The target is a SpoVT-AbrB domain-containing protein from Thermoprotei.

Target sequence: MMKELRLKVKVDSKGRVTIPQHIRESLSIGTGTYFEMMVDFENKQIVLKPLIKGRSEGIVLDVVVKANTAKDLYEIMNTCIEGGYDIISFNCIHGEAYECTLSVYAIDEEQASKLRRLLHNYLRI

Starting nanobody, numbered sequentially along the chain: QVQLVESGGGSVQAGGSLRLSCAASGVISRAVFTGWFRQAPGKQREFVAAIIGSGGSTYYADSVKGRFTITRDNAKNTMYLQMDSLKPEDTAVYYCNALGSNPYDGNGNYWGQGTQVTVSS

Structure prediction before any mutation:
């Protein structure tokens, strides 16, 4: 059974909204908590989900990758999954090749350091 | 967290059509990769078609481009592969695949059990 709480929040001049303190406390959301932002352009909705595994202790990495084929894209994503990373987002721009921004969650600094080696054939930086 | 079940395989004459379905028990619309692979006897599994990213862009292997169409029905949590102008070279076991990545729903590489497609000359 789902229960719904409805609240009014206002975007300020810097594009910020406040998650009220009692909601943050109820959901165990502390300072430094990362969220996955899911945007539904058709329905004009934004959904924010806290990264429970990565609250203040995990590491979020943003990497830019370049791939020529969908098979390359599969290999990039599967490499992250097999390496124990959570893929937060994956967005591509189509040009002569696919240039994609990949956001992943690493459980610790050792895992974060390994990602560049695992993806070295695809890194754009 | 995602279980995938393929259906729609079978035997068909060259030039014919088949439509494969992949029903998911989890939320397929949040997968970063959903697609189809195939494996012919004695060959390695090869990529066929995919829907990648939140925008739902479609991608195809060169060997099937223009003949196969991948679609996804998020309301039914089902992915489809429409296969037209089938050739004997398309004979294979077809597997649906999803790469799910979400801290709430779990992270994983999910495969169905496969459905046989046989194209006779």
């Amino acid at each position: 059974m789902m229960k719904e709480l409805r609240l009014k929040v206002k975007v300020d001049s810097k594009g910020r909204v406040t998650i009220p303190q009692h909601i943050r406390e109820s959901l165990s959301i502390g300072t430094g908590t990362y969220f996955e932002m899911m945007v539904d352009f058709e329905n004009k909705q934004i959904v924010l989900k806290p990264l429970i595994k990565g609250r203040s202790e995990g590491i979020v990495l943003d990497v830019v990758v370049k791939a020529n084929t969908a098979k390359d894209l599969y290999e990039i994503m599967n490499t992250c999954i097999e390496g124990g990373y959570d893929i937060i987002s994956f967005n591509c721009i189509h040009g002569e090749a696919y240039e994609c921004t990949l956001s992943v969650y690493a459980i610790d600094e050792e895992q974060a350091s390994k990602l560049r080696r695992l993806l070295h054939n695809y890194l754009r930086i | 967290q995602v279980q995938l079940v393929e259906s729609g395989g079978g035997s068909v004459q060259a030039g014919g059509s088949l439509r494969l379905s992949c029903a998911a028990s989890g939320v397929i619309s949040r997968a970063v990769f959903t697609g189809w692979f195939r494996q012919a006897p004695g060959k390695q599994r090869e990529f066929v078609a995919a829907i990648i990213g939140s925008g739902g862009s479609t991608y195809y292997a060169d060997s099937v481009k223009g003949r196969f169409t991948i679609t996804r029905d998020n309301a039914k949590n089902t992915m489809y592969l429409q296969m037209d102008s089938l050739k004997p070279e398309d004979t294979a076991v077809y597997y649906c695949n999803a790469l799910g990545s979400n801290p709430y729903d779990g992270n994983g590489n999910y495969w169905g059990q496969g459905t046989q497609v046989t194209v006779s000359s």

All structures and binding effects here are computed predictions, not experimental measurements.

## Candidate 1

We begin with N97G/Y104T/N107D/G108I, all in the binder's CDR3. N97 grazes the target's Y74, Y104 rests on its K49 and P50, and G108 grazes its I81. N107 lies against target I81 and D86 and hydrogen-bonds to D86 and the Y85 backbone.

These replacements may make the binder far less potent, so the starting sequence remains our working design. The model finds no reliable pose. An aspartate beside target D86 could be repelled, but we cannot single out one change.

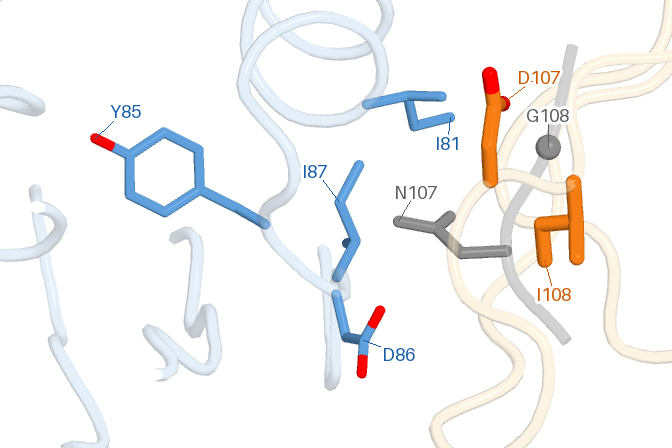
N107D/G108I overlaid on the earlier pose near target I81, Y85, D86 and I87, with old side chains gray, new ones orange and target residues blue. The close-ups each come from a single predicted structure, whose polar contacts are dashed; only those that persist from model to model count as bonds in the text.

## Candidate 2

N102M replaces a CDR3 asparagine that only brushes the target's E36.

Predicted engagement with the target holds steady, and the working design stays. The methionine finds no lasting partner, and binder N107 slips off target I81. Position 102 apparently contributes little here.

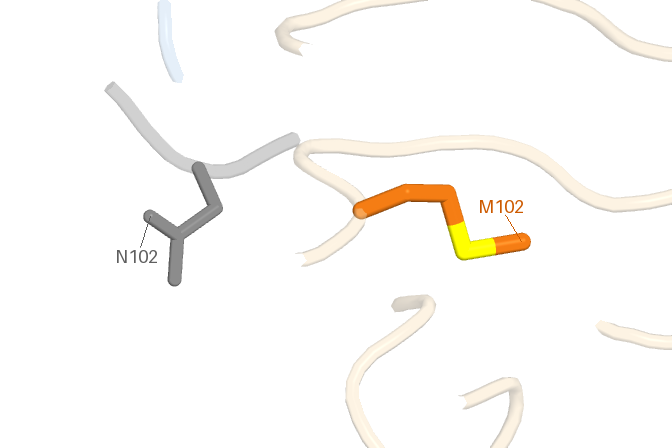
N102M, with no target residue near enough to draw.

## Candidate 3

L99R changes a CDR3 leucine nestled against Y74, M77, N78 and I81 on a target helix.

In predicted binding, the advantage goes to the working design. The variant has no dependable pose. This patch is largely nonpolar and probably cannot compensate for burying arginine's charge.

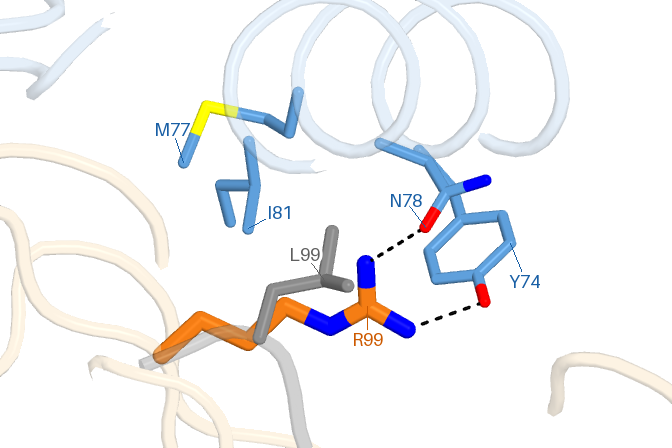
L99R beside target Y74, M77, N78 and I81.

## Candidate 4

Next is F33V/L99F/Y104T/N107P. F33, in CDR1, lies against the target's Y74 and M77, sharing them with L99. Y104 covers target K49 and P50, while N107 hydrogen-bonds to target Y85 and D86.

Modelled with the target, this variant appears a much weaker binder and is dropped. No trustworthy pose emerges. Reshaping two hydrophobic contacts while removing an aromatic ring and a polar side chain elsewhere may simply disturb too much.

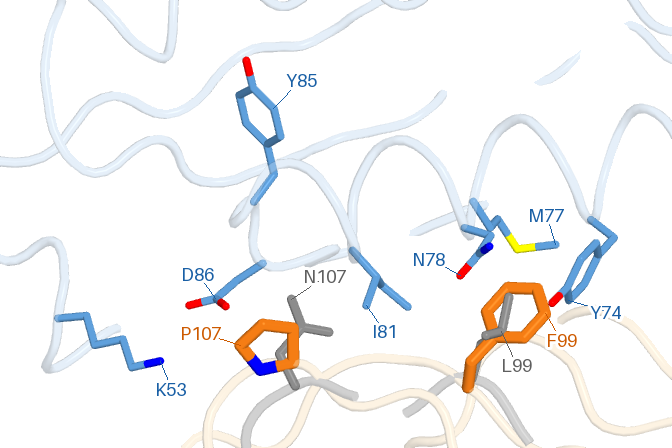
L99F/N107P overlaid on the earlier pose, near target Y74, M77, N78, I81, Y85 and D86.

## Candidate 5

V32P/G100T/N102S/G108V spans CDR1 and CDR3. V32 sits against the target's M77 and I87, both glycines skim its I81, and N102 brushes its E36.

The expected effect on affinity is detrimental, and we keep the working design. The pose is uncertain. Proline restricts the backbone, as do branched residues replacing glycine, so any of these could disturb the loops.

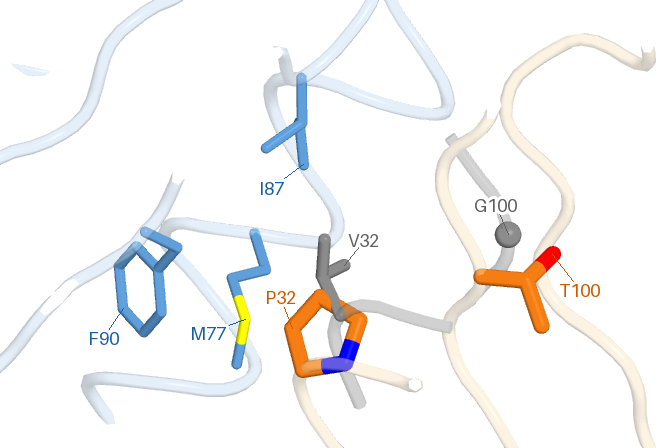
V32P/G100T, with target M77, I87 and F90.

## Candidate 6

Y59P removes a CDR2 tyrosine that leans on the target's A70, L73 and Y98.

The variant may be about as potent as the working design, and it is not adopted. Proline still reaches target A70 and Y98, but not L73. Binder R30 and P103 gain contacts with target E36 and I52, respectively, while binder S54 loses its hydrogen bond to target N91 and binder N107 leaves target I81. Gains and losses perhaps cancel.

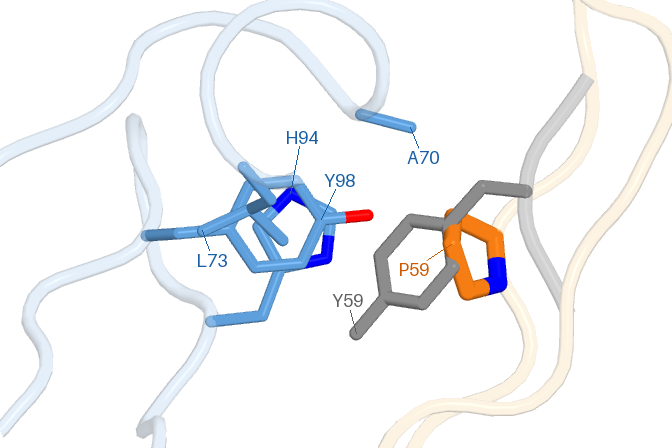
Y59P among target A70, L73, H94 and Y98.

## Candidate 7

G100T now appears alone, at a CDR3 glycine that skims the target's I81.

Engagement with the target likely intensifies greatly, and this becomes the working design. The threonine itself still only grazes I81, but binder S101 now rests on that residue and binder N107 hydrogen-bonds to its backbone. Framework F47 reaches target K71. Meanwhile, binder S54 loses its bond to target N91, and binder Y59 leaves target A70.

Threonine allows fewer backbone conformations than glycine, so it may steady CDR3 in a useful shape. Candidate 5 included this same replacement: a group can conceal a helpful member.

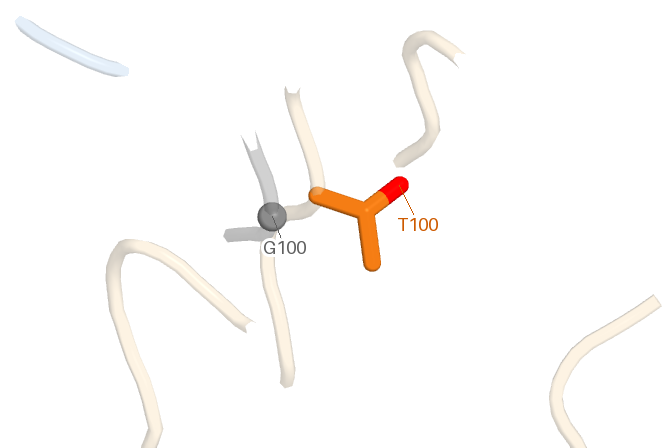
G100T, with no target residue close enough to show.

## Candidate 8

S101N alters a CDR3 serine that touches the target's I81 and I87 and hydrogen-bonds to the I87 backbone.

Against the working design, the predicted advantage lies with the variant, so S101N is carried forward. Asparagine keeps the backbone bond and lies against target D86 and I87, although binder L99 and N107 lose their hold on target I81. The longer polar side chain may fit this strand better, and the fit seems to outweigh the lost contacts.

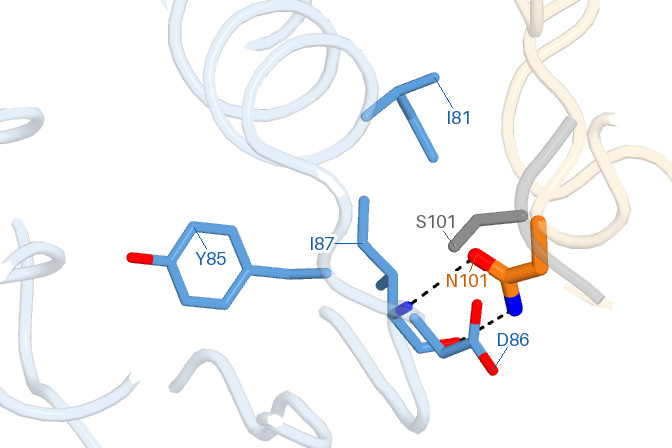
S101N near target I81, Y85, D86 and I87.

## Candidate 9

A31I/G53A/G55D/N102M changes positions across all three CDRs. None of the old residues has a lasting target contact.

In the modelled complex, the variant seems a stronger binder, and all four replacements enter the working design. The pose shifts. Binder D55 hydrogen-bonds to target N91, and binder S54 settles against target S89 and bonds to the F90 backbone, while binder I52 leaves target L73. M102 brushes target D86, and I31 and A53 find no steady partner.

Better polar pairing between CDR2 and the target strand is a plausible reason. However, only N102M has been tested alone, with little effect in an earlier background, so no single replacement earns the credit.

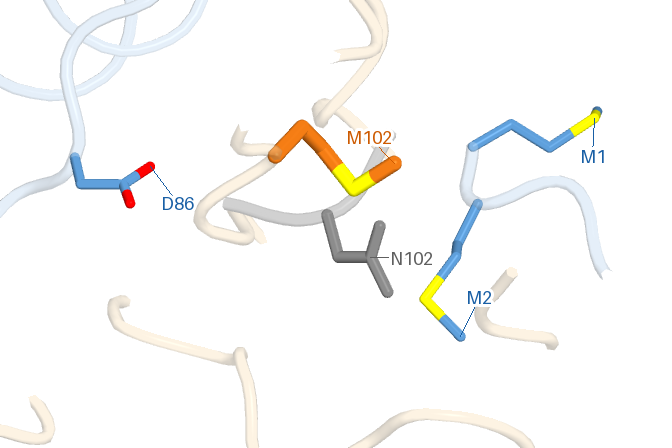
N102M, one of the four replacements, near target M1, M2 and D86.

## Candidate 10

N107Q lengthens a CDR3 amide that by now has no steady contact with the target.

No appreciable effect on affinity is expected, and N107 stays. Glutamine finds no partner either. Notice that a position well connected in the starting design can drift out of the interface as its neighbors change.

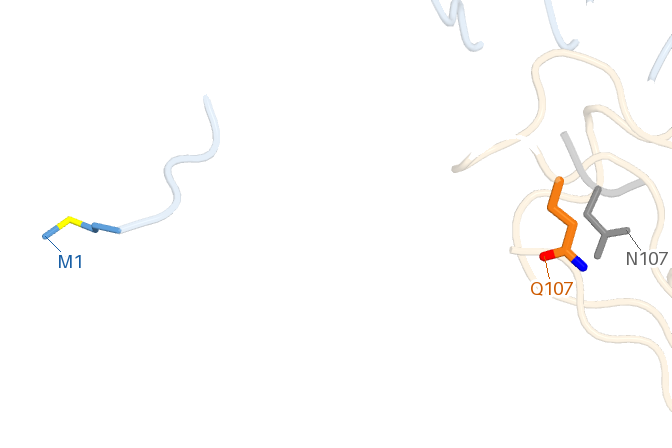
N107Q near target M1.

## Candidate 11

Y110F removes the hydroxyl from a CDR3 tyrosine with no lasting target contact.

This may leave the binder equally potent, and the working design is unchanged. Phenylalanine also stays clear of the target, and the hydroxyl appears dispensable.

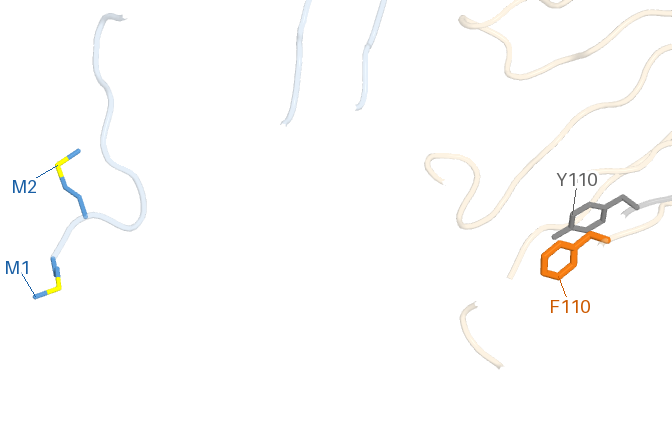
Y110F near target M1 and M2.

## Candidate 12

Y59S returns to the CDR2 tyrosine, which now rests on the target's L73 and Y98.

Engagement with the target likely fades sharply, so we retain Y59. Serine touches target A70 and hydrogen-bonds to its backbone, but the pose moves. Binder F33 trades target M77 for A70, and binder I52 trades target M77 and F90 for L73 and Y98.

A small polar residue probably leaves this hydrophobic patch poorly covered. Proline, tolerated in an earlier background, at least offered a nonpolar ring.

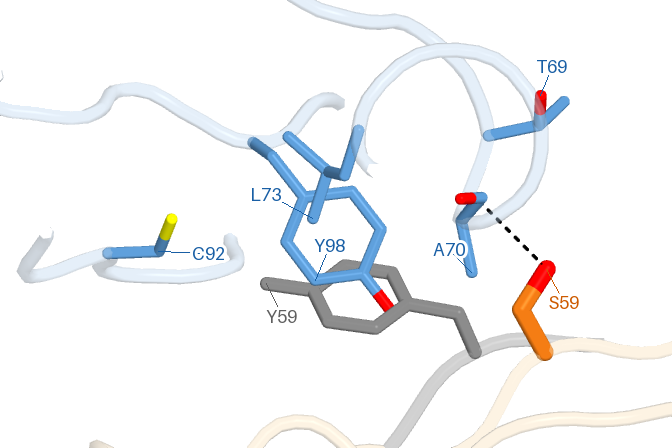
Y59S with target T69, A70, L73, C92 and Y98.

## Candidate 13

F33V, this time alone, shrinks the CDR1 residue lying on the target's Y74 and M77.

The binding prediction favors the working design, which keeps F33. Valine touches the same residues, but the binder shifts. Its F47 and A50 meet target Y74, while its V32, I52 and S54 lose contact with target M77, F90 and S89, respectively. Binder R30 also approaches target K49, a like charge. The phenyl ring's bulk may hold the surrounding contacts in register.

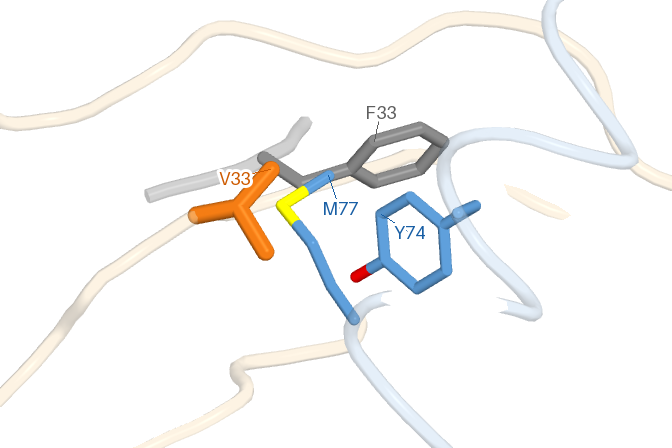
F33V against target Y74 and M77.

## Candidate 14

Consider Y59F/L99A/T100P/D105E. Y59 contacts the target's L73 and Y98, and L99 its Y74, M77 and N78. T100 grazes target I81, and D105 has no steady partner.

The modelled variant looks a far weaker binder and is set aside. It has no reliable pose. Alanine could leave a cavity at 99 and proline could distort CDR3, but their effects cannot be separated from the others.

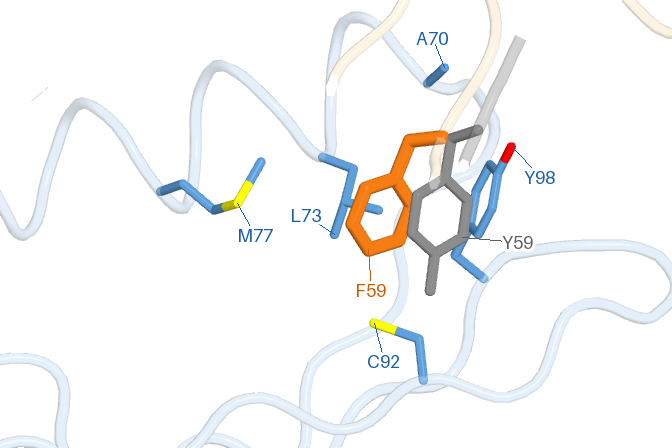
Y59F, one of the four replacements, near target A70, L73, M77, C92 and Y98.

## Candidate 15

G108V adds a branched side chain at a CDR3 glycine that skims the target's I81.

The predicted effect on affinity is strongly detrimental, and G108 stays. Yet valine now presses against target I81, as does binder L99, so the contacts do not explain the result. The loop may need glycine's backbone freedom here, which would also fit candidates 1 and 5.

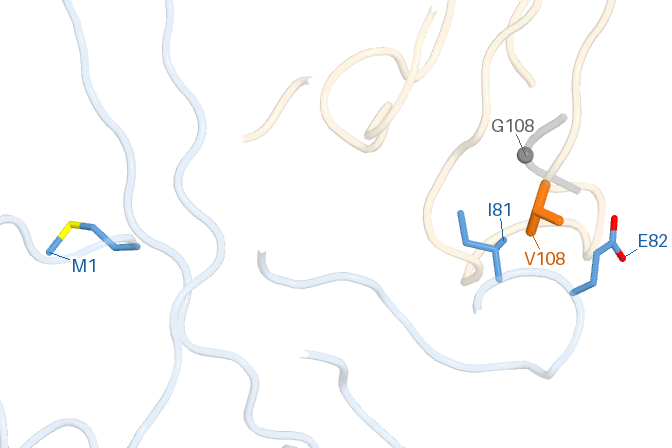
G108V near target M1, I81 and E82.

## Candidate 16

I52F/S54R/L99P/Y110S involves CDR2 and CDR3. I52 sits against the target's M77 and F90, while S54 touches its S89 and bonds to the F90 backbone. L99 covers target Y74, M77 and N78, and Y110 has no steady contact.

Together these may render the binder much less potent, and none is kept. The model cannot place the variant with confidence. Larger residues might crowd CDR2 and proline might deform CDR3, though the cause is unresolved.

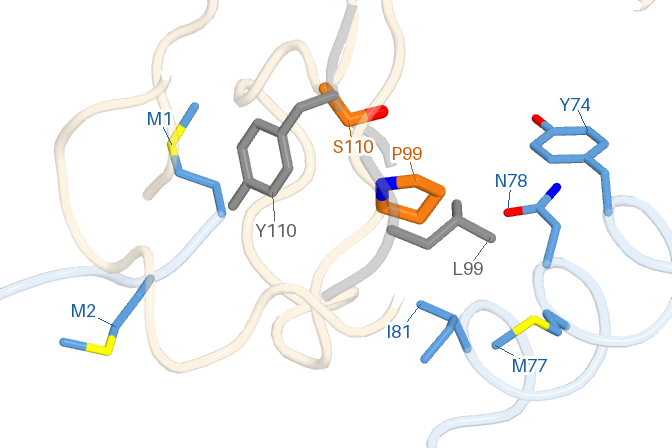
L99P/Y110S overlaid on the earlier pose, with target Y74, M77, N78 and I81.

## Candidate 17

Y110G removes the whole side chain of the CDR3 tyrosine, which makes no lasting contact with the target.

Predicted engagement falls steeply, and the working design stands. Glycine has no target partner either, but the pose shifts and binder I52 loses target M77. Since phenylalanine is tolerated, the ring may support the binder's own loop structure.

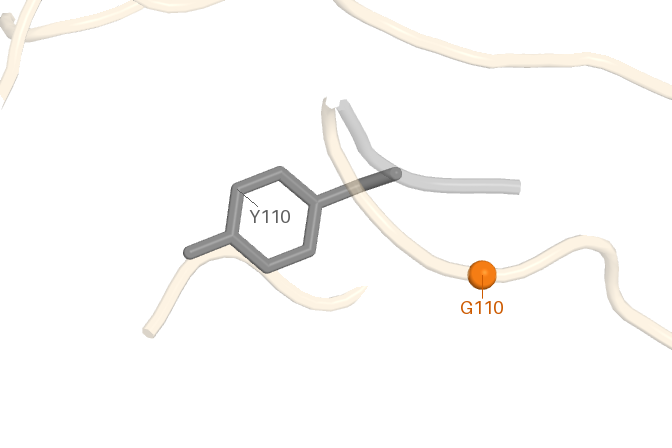
Y110G, with no target residue within drawing range.

## Candidate 18

V27Y enlarges a CDR1 residue that has no steady target contact.

The predicted comparison with the working design is a tie, so V27 remains. Tyrosine gains no lasting contact, suggesting that this position lies outside the binding surface.

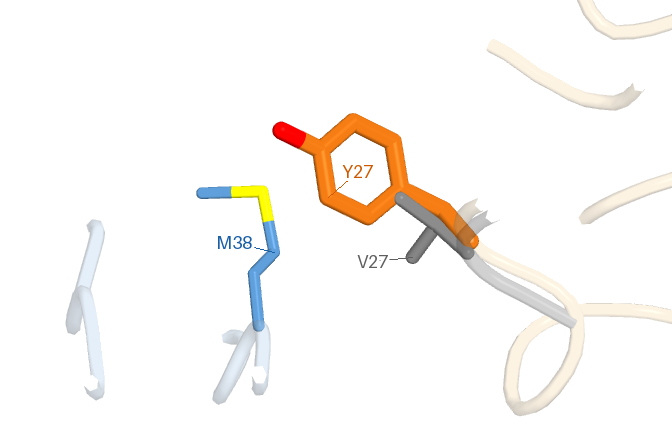
V27Y near target M38.

## The final design

The best design overall is candidate 9, carrying A31I/G53A/G55D/G100T/S101N/N102M. It is predicted to bind far better than the starting nanobody, with a confidently modelled interface.

Final sequence: QVQLVESGGGSVQAGGSLRLSCAASGVISRIVFTGWFRQAPGKQREFVAAIIASDGSTYYADSVKGRFTITRDNAKNTMYLQMDSLKPEDTAVYYCNALTNMPYDGNGNYWGQGTQVTVSS

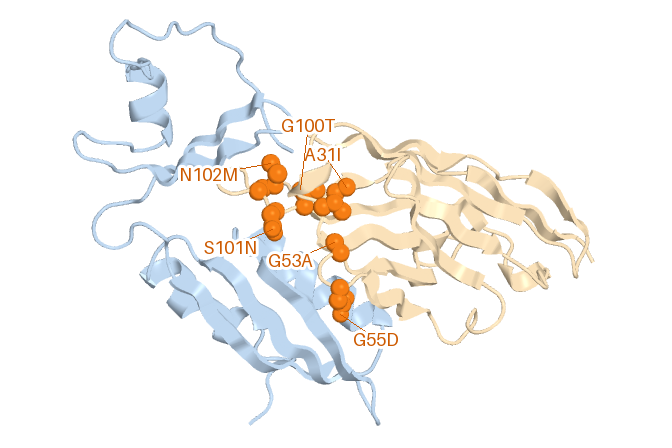
The final complex, with the target pale blue, the binder pale orange and the side chains that differ from the start as orange spheres.

## What the target wants

The predictions favor nonpolar cover for the target's helical face around Y74 and M77. Binder F33 and L99 supply it, supported by V32, F37 and I52, while binder N109 hydrogen-bonds to target Y74 and N78. Nearby, binder F47 covers target A70 and K71, and binder Y59 covers target L73 and Y98.

Along the target's strands, the models favor compact polar side chains. Binder N101 bonds to the backbone of target I87, binder S54 to that of target F90, and binder D55 to target N91, although the individual value of S54 and D55 is untested.

Loop shape seems to matter too: the predictions prefer threonine over glycine at binder position 100, glycine at 108 and an aromatic ring at 110. They argue against arginine at 99, valine at 33, serine at 59, branched bulk at 108 and glycine at 110, and against changing several interface residues at once.